Substitutions in a minibinder against a Morganella NlpC/P60 protein

The target is an NlpC/P60 domain-containing protein from Morganella.

Target sequence: MTLKNSRVCAVSEDDFIASVIGKPWVNRAADMAQMDCWGLIVLYQRHVCGRNIHIPSGYGAGAEFAGCFDEIMPYWTEVSLPSDGVMVAGYYGDHPVHVGIVVGDKVLHSRGENGCVTLDRLITLKRLYTRIEYYEYSGN

Starting binder sequence: DLKAFEKAFDGLDEDDQEKVVKNMKKIPKNADKILKNVPKKERDEFYFLMAQMHMKMLDVLEKYDENQ

Co-folded model of the target and the binder:
């Protein structure tokens, strides 16, 4: 239930990062106490950017990551440079498998099962994937 | 939940399972060749779970990069 408070709650990127670092990964969660990799994108857009982005219709019911990713893509526009706030997506070939937020030369992301939110260097994170893409939110 | 991973991984024969485990940190490309007949949705789930496992290697890679 992420309704209409969002228009007022923008915080600084640094304050947001401080609030989420170390929070546990929970599959398909999207709250400030726990979140998965996509949930962290939702929270960043809400709290830092002041917008409520499109949520994949099956997300809360556990729909497959790639299916959710396909559903969100019409609302995002590919960009060529990893500027602050851009979503980075990691791929195995044509299969999207992970997302995070570019912050300087690092990526803020919820790592995955038994992990937590960390800042990791983009150049090191890239080594996990066959390619990466960058996106800006462009819907609504 | 690891159910989608278990389904996809269990669908491989034993030789292919060993290949995936040995090359997990390096080569999802080998999995594409092996999984070419598996429907895309199930392949996507397998890759998502592989990525979860690969993420556990990130601290090792960060330490290696730090020492360069």
């Amino acid at each position: 239930m992420t309704l209409k408070n969002s228009r007022v709650c923008a915080v600084s990127e640094d304050d947001f990062i401080a609030s989420v670092i170390g929070k546990p990964w929970v599959n398909r969660a999207a709250d400030m106490a726990q979140m998965d990799c996509w949930g962290l994108i939702v929270l960043y857009q809400r709290h830092v950017c002041g917008r409520n982005i499109h949520i994949p219709s099956g997300y809360g019911a556990g729909a497959e990551f790639a299916g959710c990713f396909d559903e969100i893509m019409p609302y995002w526009t590919e960009v060529s440079l990893p500027s602050d706030g851009v979503m980075v997506a990691g791929y195995y070939g044509d299969h999207p498998v992970h997302v995070g937020i570019v912050v300087g030369d690092k990526v803020l992301h919820s790592r995955g099962e038994n992990g937590c939110v960390t800042l990791d260097r983009l150049i090191t994170l890239k080594r996990l994937y066959t390619r990466i893409e960058y996106y800006e939110y462009s819907g609504n | 939940d690891l159910k989608a991973f278990e389904k996809a991984f269990d669908g491989l024969d034993e030789d292919d399972q060993e290949k995936v485990v040995k090359n997990m940190k390096k080569i999802p490309k080998n999995a594409d060749k092996i999984l070419k007949n598996v429907p895309k949705k199930e392949r996507d789930e397998f890759y998502f779970l592989m990525a979860q496992m690969h993420m556990k290697m990130l601290d090792v890679l960060e330490k290696y990069d730090e020492n360069q």

Every structure and effect described here comes from computer prediction, and none has been measured.

Q: The starting binder is the first parent, meaning the best design so far. Design 1 makes p.Glu62Gln in its third helix, where Glu62 forms a salt bridge with target Arg121, hydrogen-bonds to Thr124 and lies near Asp120. How would predicted affinity compare?

A: It is higher, and this design becomes the parent. Gln62 only grazes target Arg121 and Thr124, while binder Val21 and Met50 gain contacts with target Arg127 and Tyr92. Removing a negative charge beside Asp120 may outweigh losing the salt bridge.

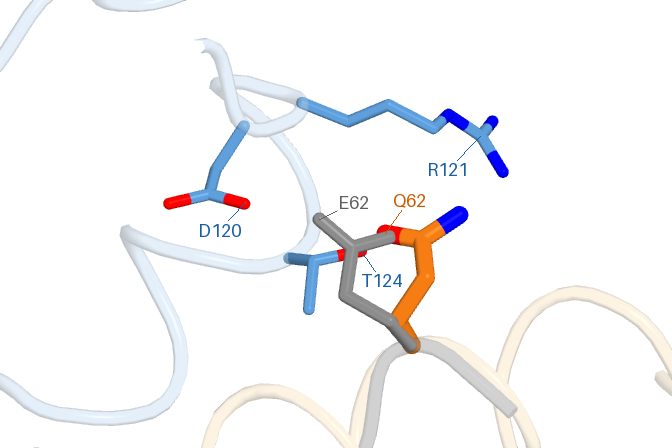
Binder p.Glu62Gln near target Asp120, Arg121 and Thr124, with the old side chain gray, the new one orange and target residues blue. Throughout, dashed lines are the polar contacts of just the one model drawn; a bond that most other predictions lack is treated as absent in the text.

Q: Design 2 carries p.His54Asn. Binder His54, also in helix 3, hydrogen-bonds to target Tyr92. Is this variant predicted to bind more strongly?

A: No, it is predicted to bind more weakly. Asn54 keeps the hydrogen bond, but the new Val21 and Met50 contacts disappear. The histidine ring may support the surrounding packing better than a small amide.

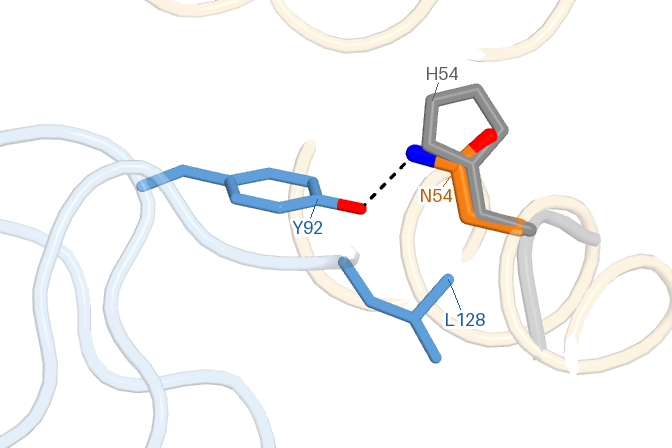
Binder p.His54Asn with target Tyr92 and Leu128.

Q: Design 3 combines p.Leu58Val + p.Asp59Glu + p.Gln62Glu. Binder Leu58 nestles among target Arg111, Asp120, Thr124, Leu125 and Leu128, Asp59 pairs with Arg111, and Gln62 grazes Arg121 and Thr124. Would predicted binding remain the same?

A: Yes, roughly, so the parent stays. Val58 reaches only target Arg111, Glu59 keeps that salt bridge, and Glu62 again pairs with Arg121 close to Asp120. Gains and losses may cancel, but they cannot be separated here.

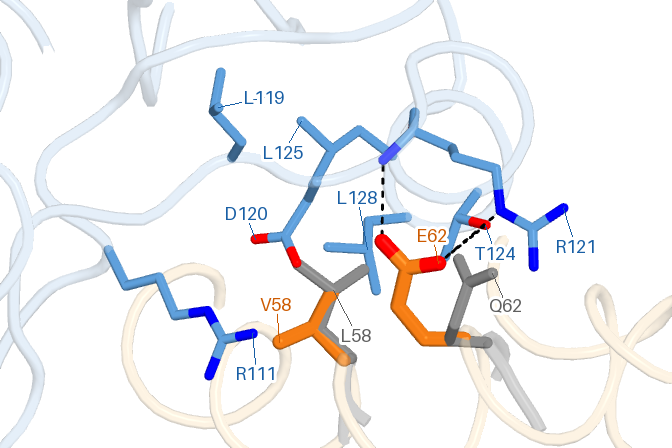
Binder p.Leu58Val + p.Gln62Glu with target Arg111, Asp120, Arg121, Thr124, Leu125 and Leu128.

Q: Imagine design 4, differing from the parent only by p.Asp44Val. Early in helix 3, binder Asp44 hydrogen-bonds to target His95, touches Ala66 and sits near the like charge of Glu64. How would modelled affinity compare?

A: It is lower. Val44 retains only the contact with target Ala66. Losing the hydrogen bond probably costs more than relieving the repulsion gains.

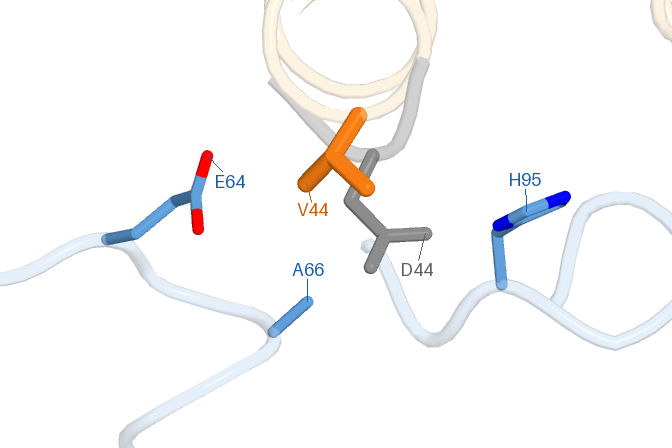
Binder p.Asp44Val with target Glu64, Ala66 and His95.

Q: Design 5 carries p.Arg43Gln, at a binder residue that just brushes target His95. Is stronger binding predicted?

A: No, predicted binding is comparable, and the parent is kept. Gln43 brushes target His95 too, suggesting that this peripheral position has little need of a charge.

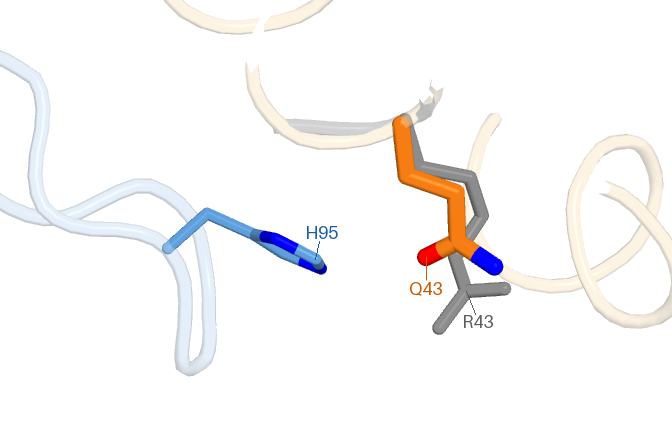
Binder p.Arg43Gln with target His95.

Q: Design 6 combines p.Phe48Ala + p.Ala51Asn + p.His54Pro. Binder Phe48 rests against target Phe65 and Val97, Ala51 against Tyr92 and Val97, and His54 bonds to Tyr92. Would computed binding be unchanged?

A: No, it falls sharply, and the complex cannot be modelled reliably. Removing an aromatic ring, crowding a snug site with a polar group and putting proline inside a helix could each do harm.

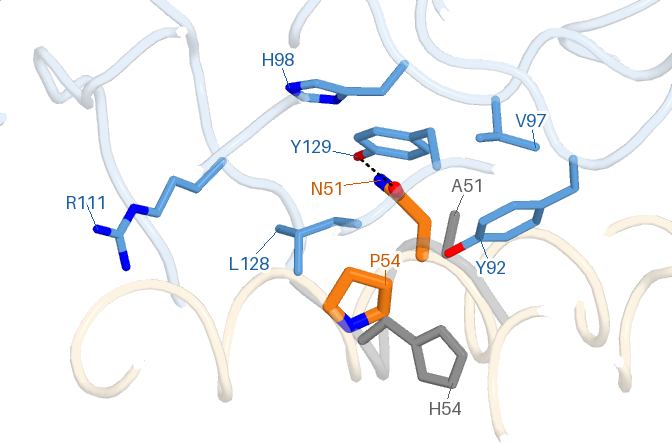
Binder p.Ala51Asn + p.His54Pro with target Tyr92, Val97, His98 and Leu128.

Q: Design 7 makes p.Leu58Asn alone, replacing the binder leucine that sits among target Arg111, Asp120, Thr124, Leu125 and Leu128. What happens to predicted affinity?

A: It is far lower, with no trustworthy bound arrangement. A polar amide is probably costly to bury beside the target's leucines, whereas the valine in design 3 was still hydrophobic.

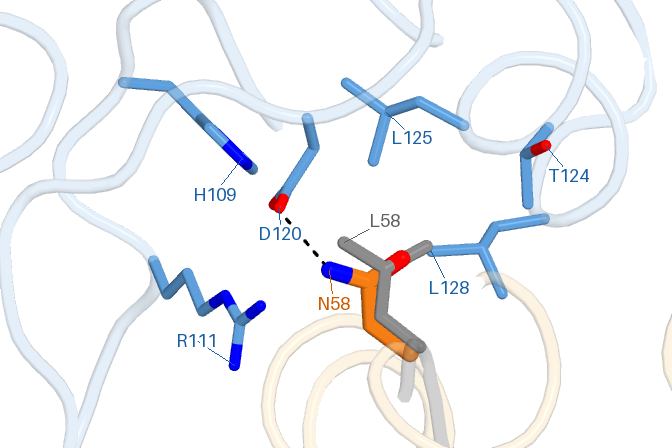
Binder p.Leu58Asn with target Arg111, Asp120, Thr124, Leu125 and Leu128.

Q: Design 8 carries p.Leu61Gln. Binder Leu61, a helical turn further along, lies against target Leu128. Is this variant expected to bind more strongly?

A: No, it is expected to bind much more weakly. Gln61 touches target Thr124 and Arg127 instead. The loss of leucine-against-leucine packing is a likely cause.

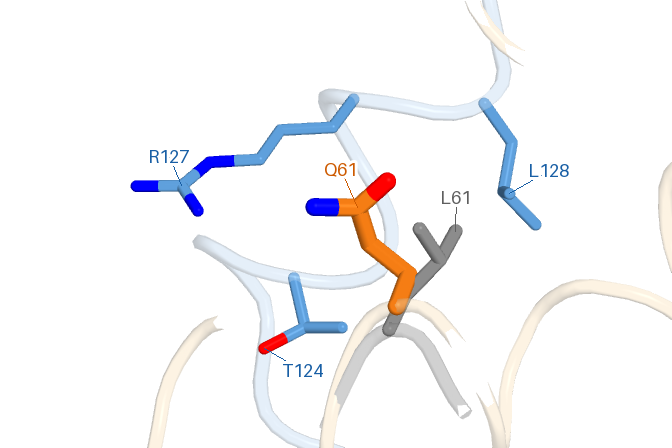
Binder p.Leu61Gln with target Thr124, Arg127 and Leu128.

Q: Design 9 makes p.Phe48Tyr, changing the binder ring that meets target Phe65 and Val97. Would predicted binding stay the same?

A: Yes, approximately, and the substitution is not carried forward. Tyr48 meets the same target residues, so the site seems to accommodate the added hydroxyl without benefiting from it.

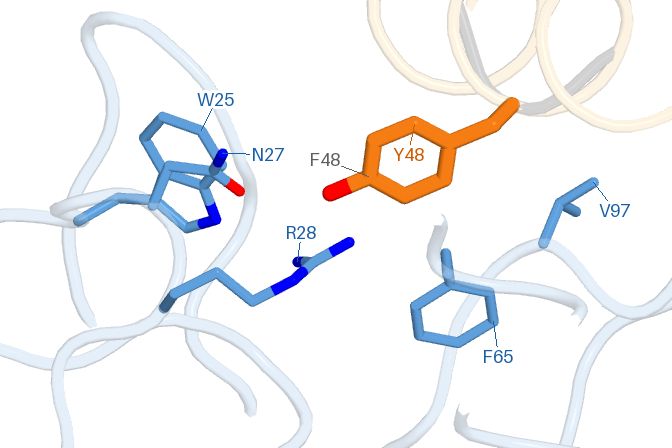
Binder p.Phe48Tyr with target Trp25, Phe65 and Val97.

Q: Suppose design 10 differs only by p.Met50Leu, in helix 3, where binder Met50 leans on target Tyr92. How would computed affinity compare?

A: It is roughly unchanged, so Met50 stays. Leu50 also leans on target Tyr92, and in this parent either hydrophobic side chain appears to serve.

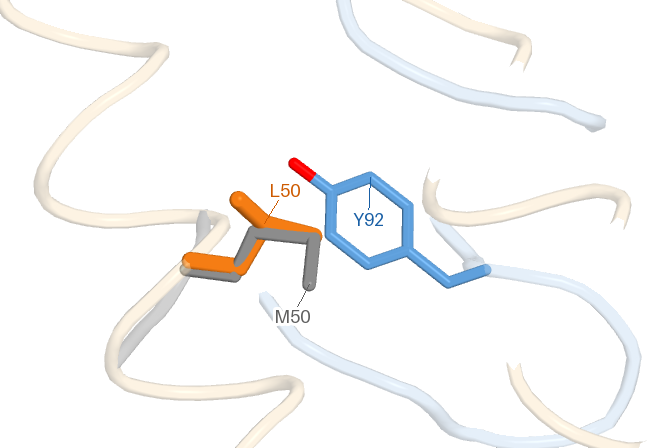
Binder p.Met50Leu with target Tyr92.

Q: Design 11 combines p.Asp44Ile + p.Gln52Asn + p.Met55Glu. Binder Asp44 hydrogen-bonds to target His95, and Gln52 to the Glu113 backbone. Met55 lies among target His98, His109, Arg111, Leu125 and Leu128. Is tighter binding predicted?

A: No, predicted binding is much weaker, and the binder's placement becomes uncertain. Burying a charge at position 55 is a plausible cause, though the other substitutions may also forfeit hydrogen bonds.

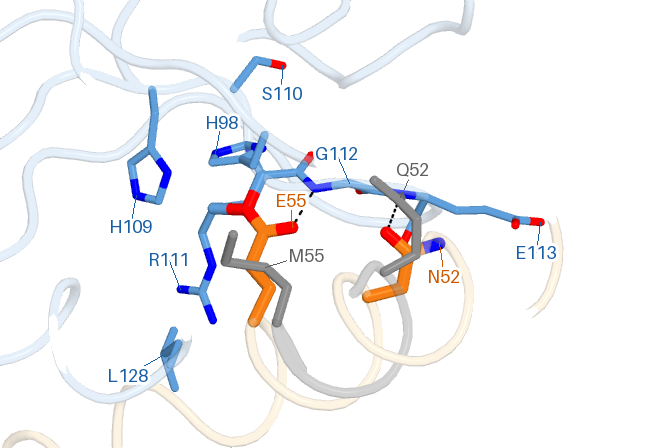
Binder p.Gln52Asn + p.Met55Glu with target His98, His109, Arg111, Glu113 and Leu128.

Q: Design 12 carries p.Asp65Glu. Near the end of helix 3, binder Asp65 hydrogen-bonds to target Thr124 and forms a salt bridge with Arg127. Would modelled binding remain the same?

A: No, it decreases. Glu65 keeps both interactions and adds a salt bridge with target Arg121, although binder Val21 loses touch with Arg127. The contacts do not readily explain the decline.

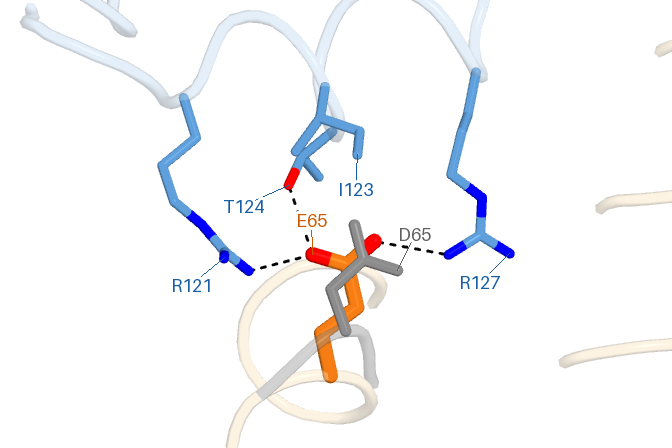
Binder p.Asp65Glu with target Arg121, Thr124 and Arg127.

Q: Picture design 13, with p.Leu58Tyr in the pocket formed by target Arg111, Asp120, Thr124, Leu125 and Leu128. How would its predicted affinity compare with the parent's?

A: It is much lower, and no dependable complex emerges. Tyrosine is probably too bulky. Together with the valine and asparagine designs, this suggests a pocket suited to a modest aliphatic side chain.

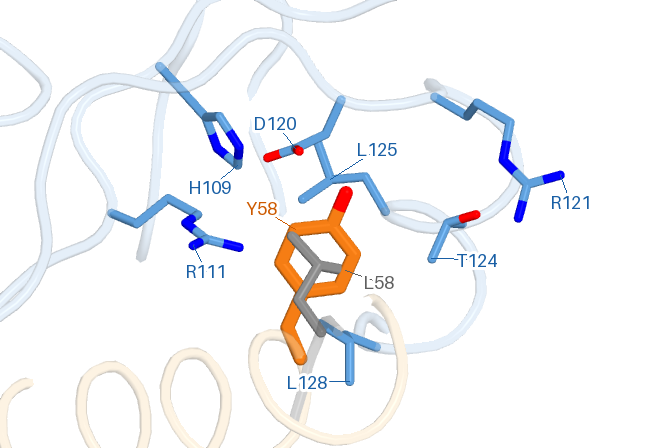
Binder p.Leu58Tyr with target Arg111, Asp120, Thr124, Leu125 and Leu128.

Q: Design 14 combines p.Met24Phe + p.Tyr47Trp + p.Met55Ser. Binder Met24, in helix 2, skims target Leu128, Tyr47 lies against Tyr92 and His95, and Met55 fills the site between His98, His109, Arg111, Leu125 and Leu128. Is stronger binding expected?

A: No, expected binding is far weaker, without a reliable model of the complex. Serine could leave the methionine's site empty, and tryptophan could crowd its neighbours, but neither effect is isolated.

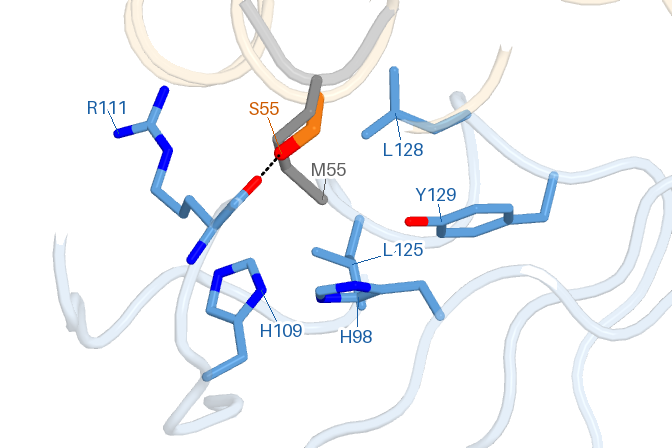
Binder p.Met55Ser with target His98, His109, Arg111, Leu125 and Leu128.

Q: Design 15 makes p.Met24Phe + p.Lys25Gln + p.Pro28Val, all in helix 2. Binder Met24 skims target Leu128, Lys25 touches Arg127 and bonds to the Tyr129 backbone, and Pro28 touches Tyr92. Would predicted binding be unchanged?

A: No, it increases, and this design becomes the parent. Phe24 grazes target Tyr92, Gln25 hydrogen-bonds to the Arg127 backbone, and Val28 rests on Tyr92. Binder His54 also gains contacts with target Leu128. Removing a positive charge near Arg127 or a proline from the helix may help, but the credit belongs to the set.

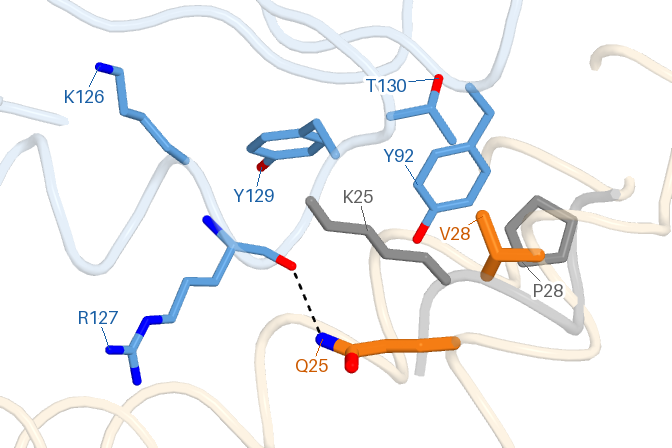
Binder p.Lys25Gln + p.Pro28Val with target Tyr92, Arg127 and Tyr129.

Q: Design 16 carries p.Leu61Ser. In the new parent, binder Leu61 lies against target Arg127. How would modelled affinity compare?

A: It is lower. Ser61 scarcely reaches target Thr124. As with glutamine, a polar residue seems a poor replacement for leucine against this target helix.

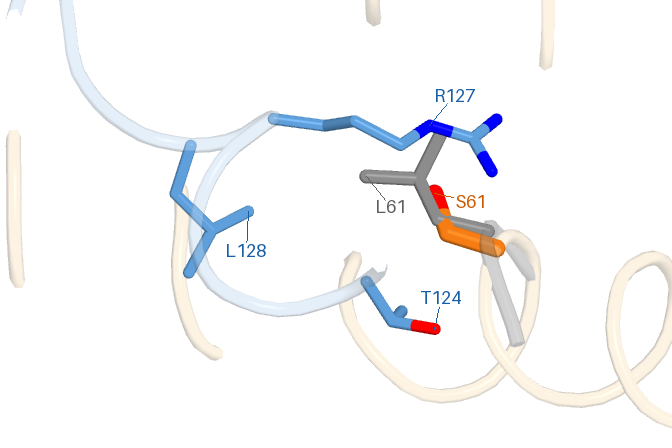
Binder p.Leu61Ser with target Thr124, Arg127 and Leu128.

Q: Design 17 makes p.Lys41Ala near the start of helix 3, where binder Lys41 has only slight contact with target Glu64. Is it predicted to bind more strongly?

A: Yes, predicted binding is stronger, making this the parent. Ala41 remains marginal to the interface, but binder Phe24 and Val28 now meet target Leu128, and Gln25 hydrogen-bonds to Arg127 itself. The local contacts do not explain the gain. Alanine's preference for helices may act indirectly.

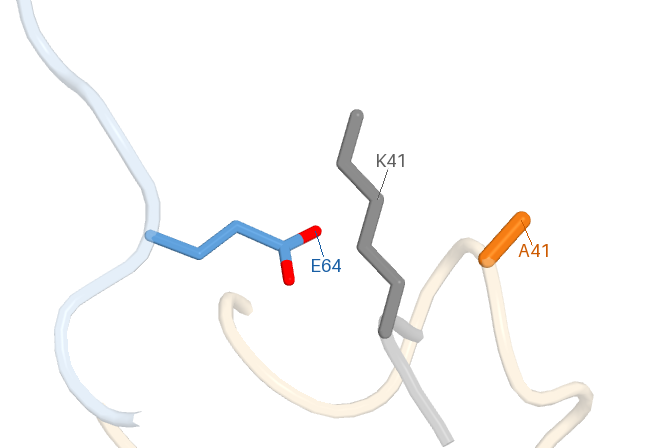
Binder p.Lys41Ala with target Glu64.

Q: Design 18 applies p.Met50Leu to this parent, in which binder Met50 still leans on target Tyr92. Would computed binding remain the same?

A: No, it drops steeply, and the parent stays. Leu50 keeps its contact with target Tyr92, but helix 2 loses the interactions with Leu128 and Arg127 gained in design 17. Since this substitution was neutral in design 10, flexible methionine may matter specifically in supporting the altered helix 2.

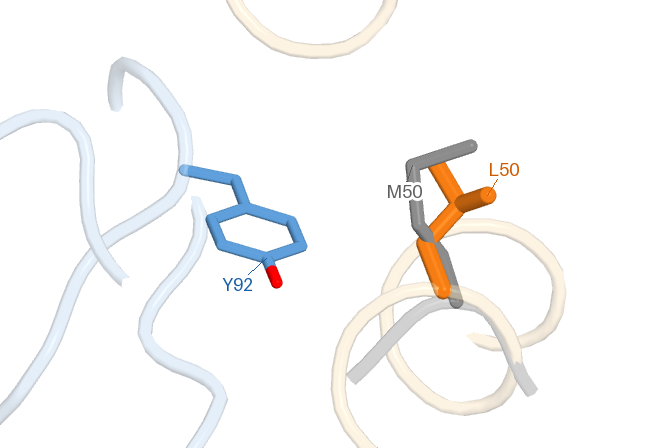
Binder p.Met50Leu with target Tyr92.

The best design overall is design 17, carrying p.Met24Phe + p.Lys25Gln + p.Pro28Val + p.Lys41Ala + p.Glu62Gln. It is predicted to bind far more strongly than the starting binder, with a confidently modelled interface.

Final binder sequence: DLKAFEKAFDGLDEDDQEKVVKNFQKIVKNADKILKNVPKAERDEFYFLMAQMHMKMLDVLQKYDENQ

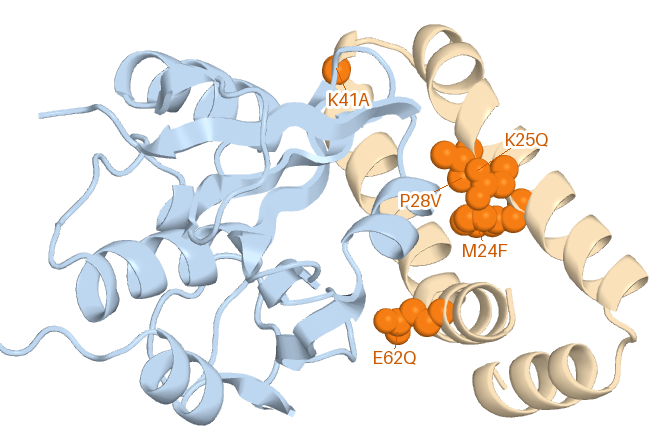
The final complex, with the target pale blue, the binder pale orange and side chains that differ from the start shown as orange spheres.

Against this target, the predictions favor a hydrophobic stripe along binder helix 3. Position 58 suits leucine, reaching toward target Leu125 and Leu128, and position 61 suits leucine beside Arg127. Met55 fills the site by target His98 and His109, although it was only replaced in combinations. Binder Tyr47, Met50, Ala51 and His54 gather around target Tyr92, and position 48 accepts phenylalanine or tyrosine.

Around that stripe, the predictions favor binder Asp44, neutral Gln62 beside target Asp120, and Asp65 facing Arg127. The best design also keeps the salt bridge from binder Asp59 to target Arg111, and hydrogen bonds from binder Gln52 and Lys56 to the target Glu113 backbone. Phe24, Gln25 and Val28 are favored as a set in helix 2, as is alanine at position 41.

The predictions argue against polar residues at binder positions 58 and 61, a bulky ring at 58, valine at 44, asparagine at 54 and glutamate at 65. With helix 2 altered and Ala41 in place, they also argue against leucine at 50, so a substitution tolerated in one parent needs checking again in the next.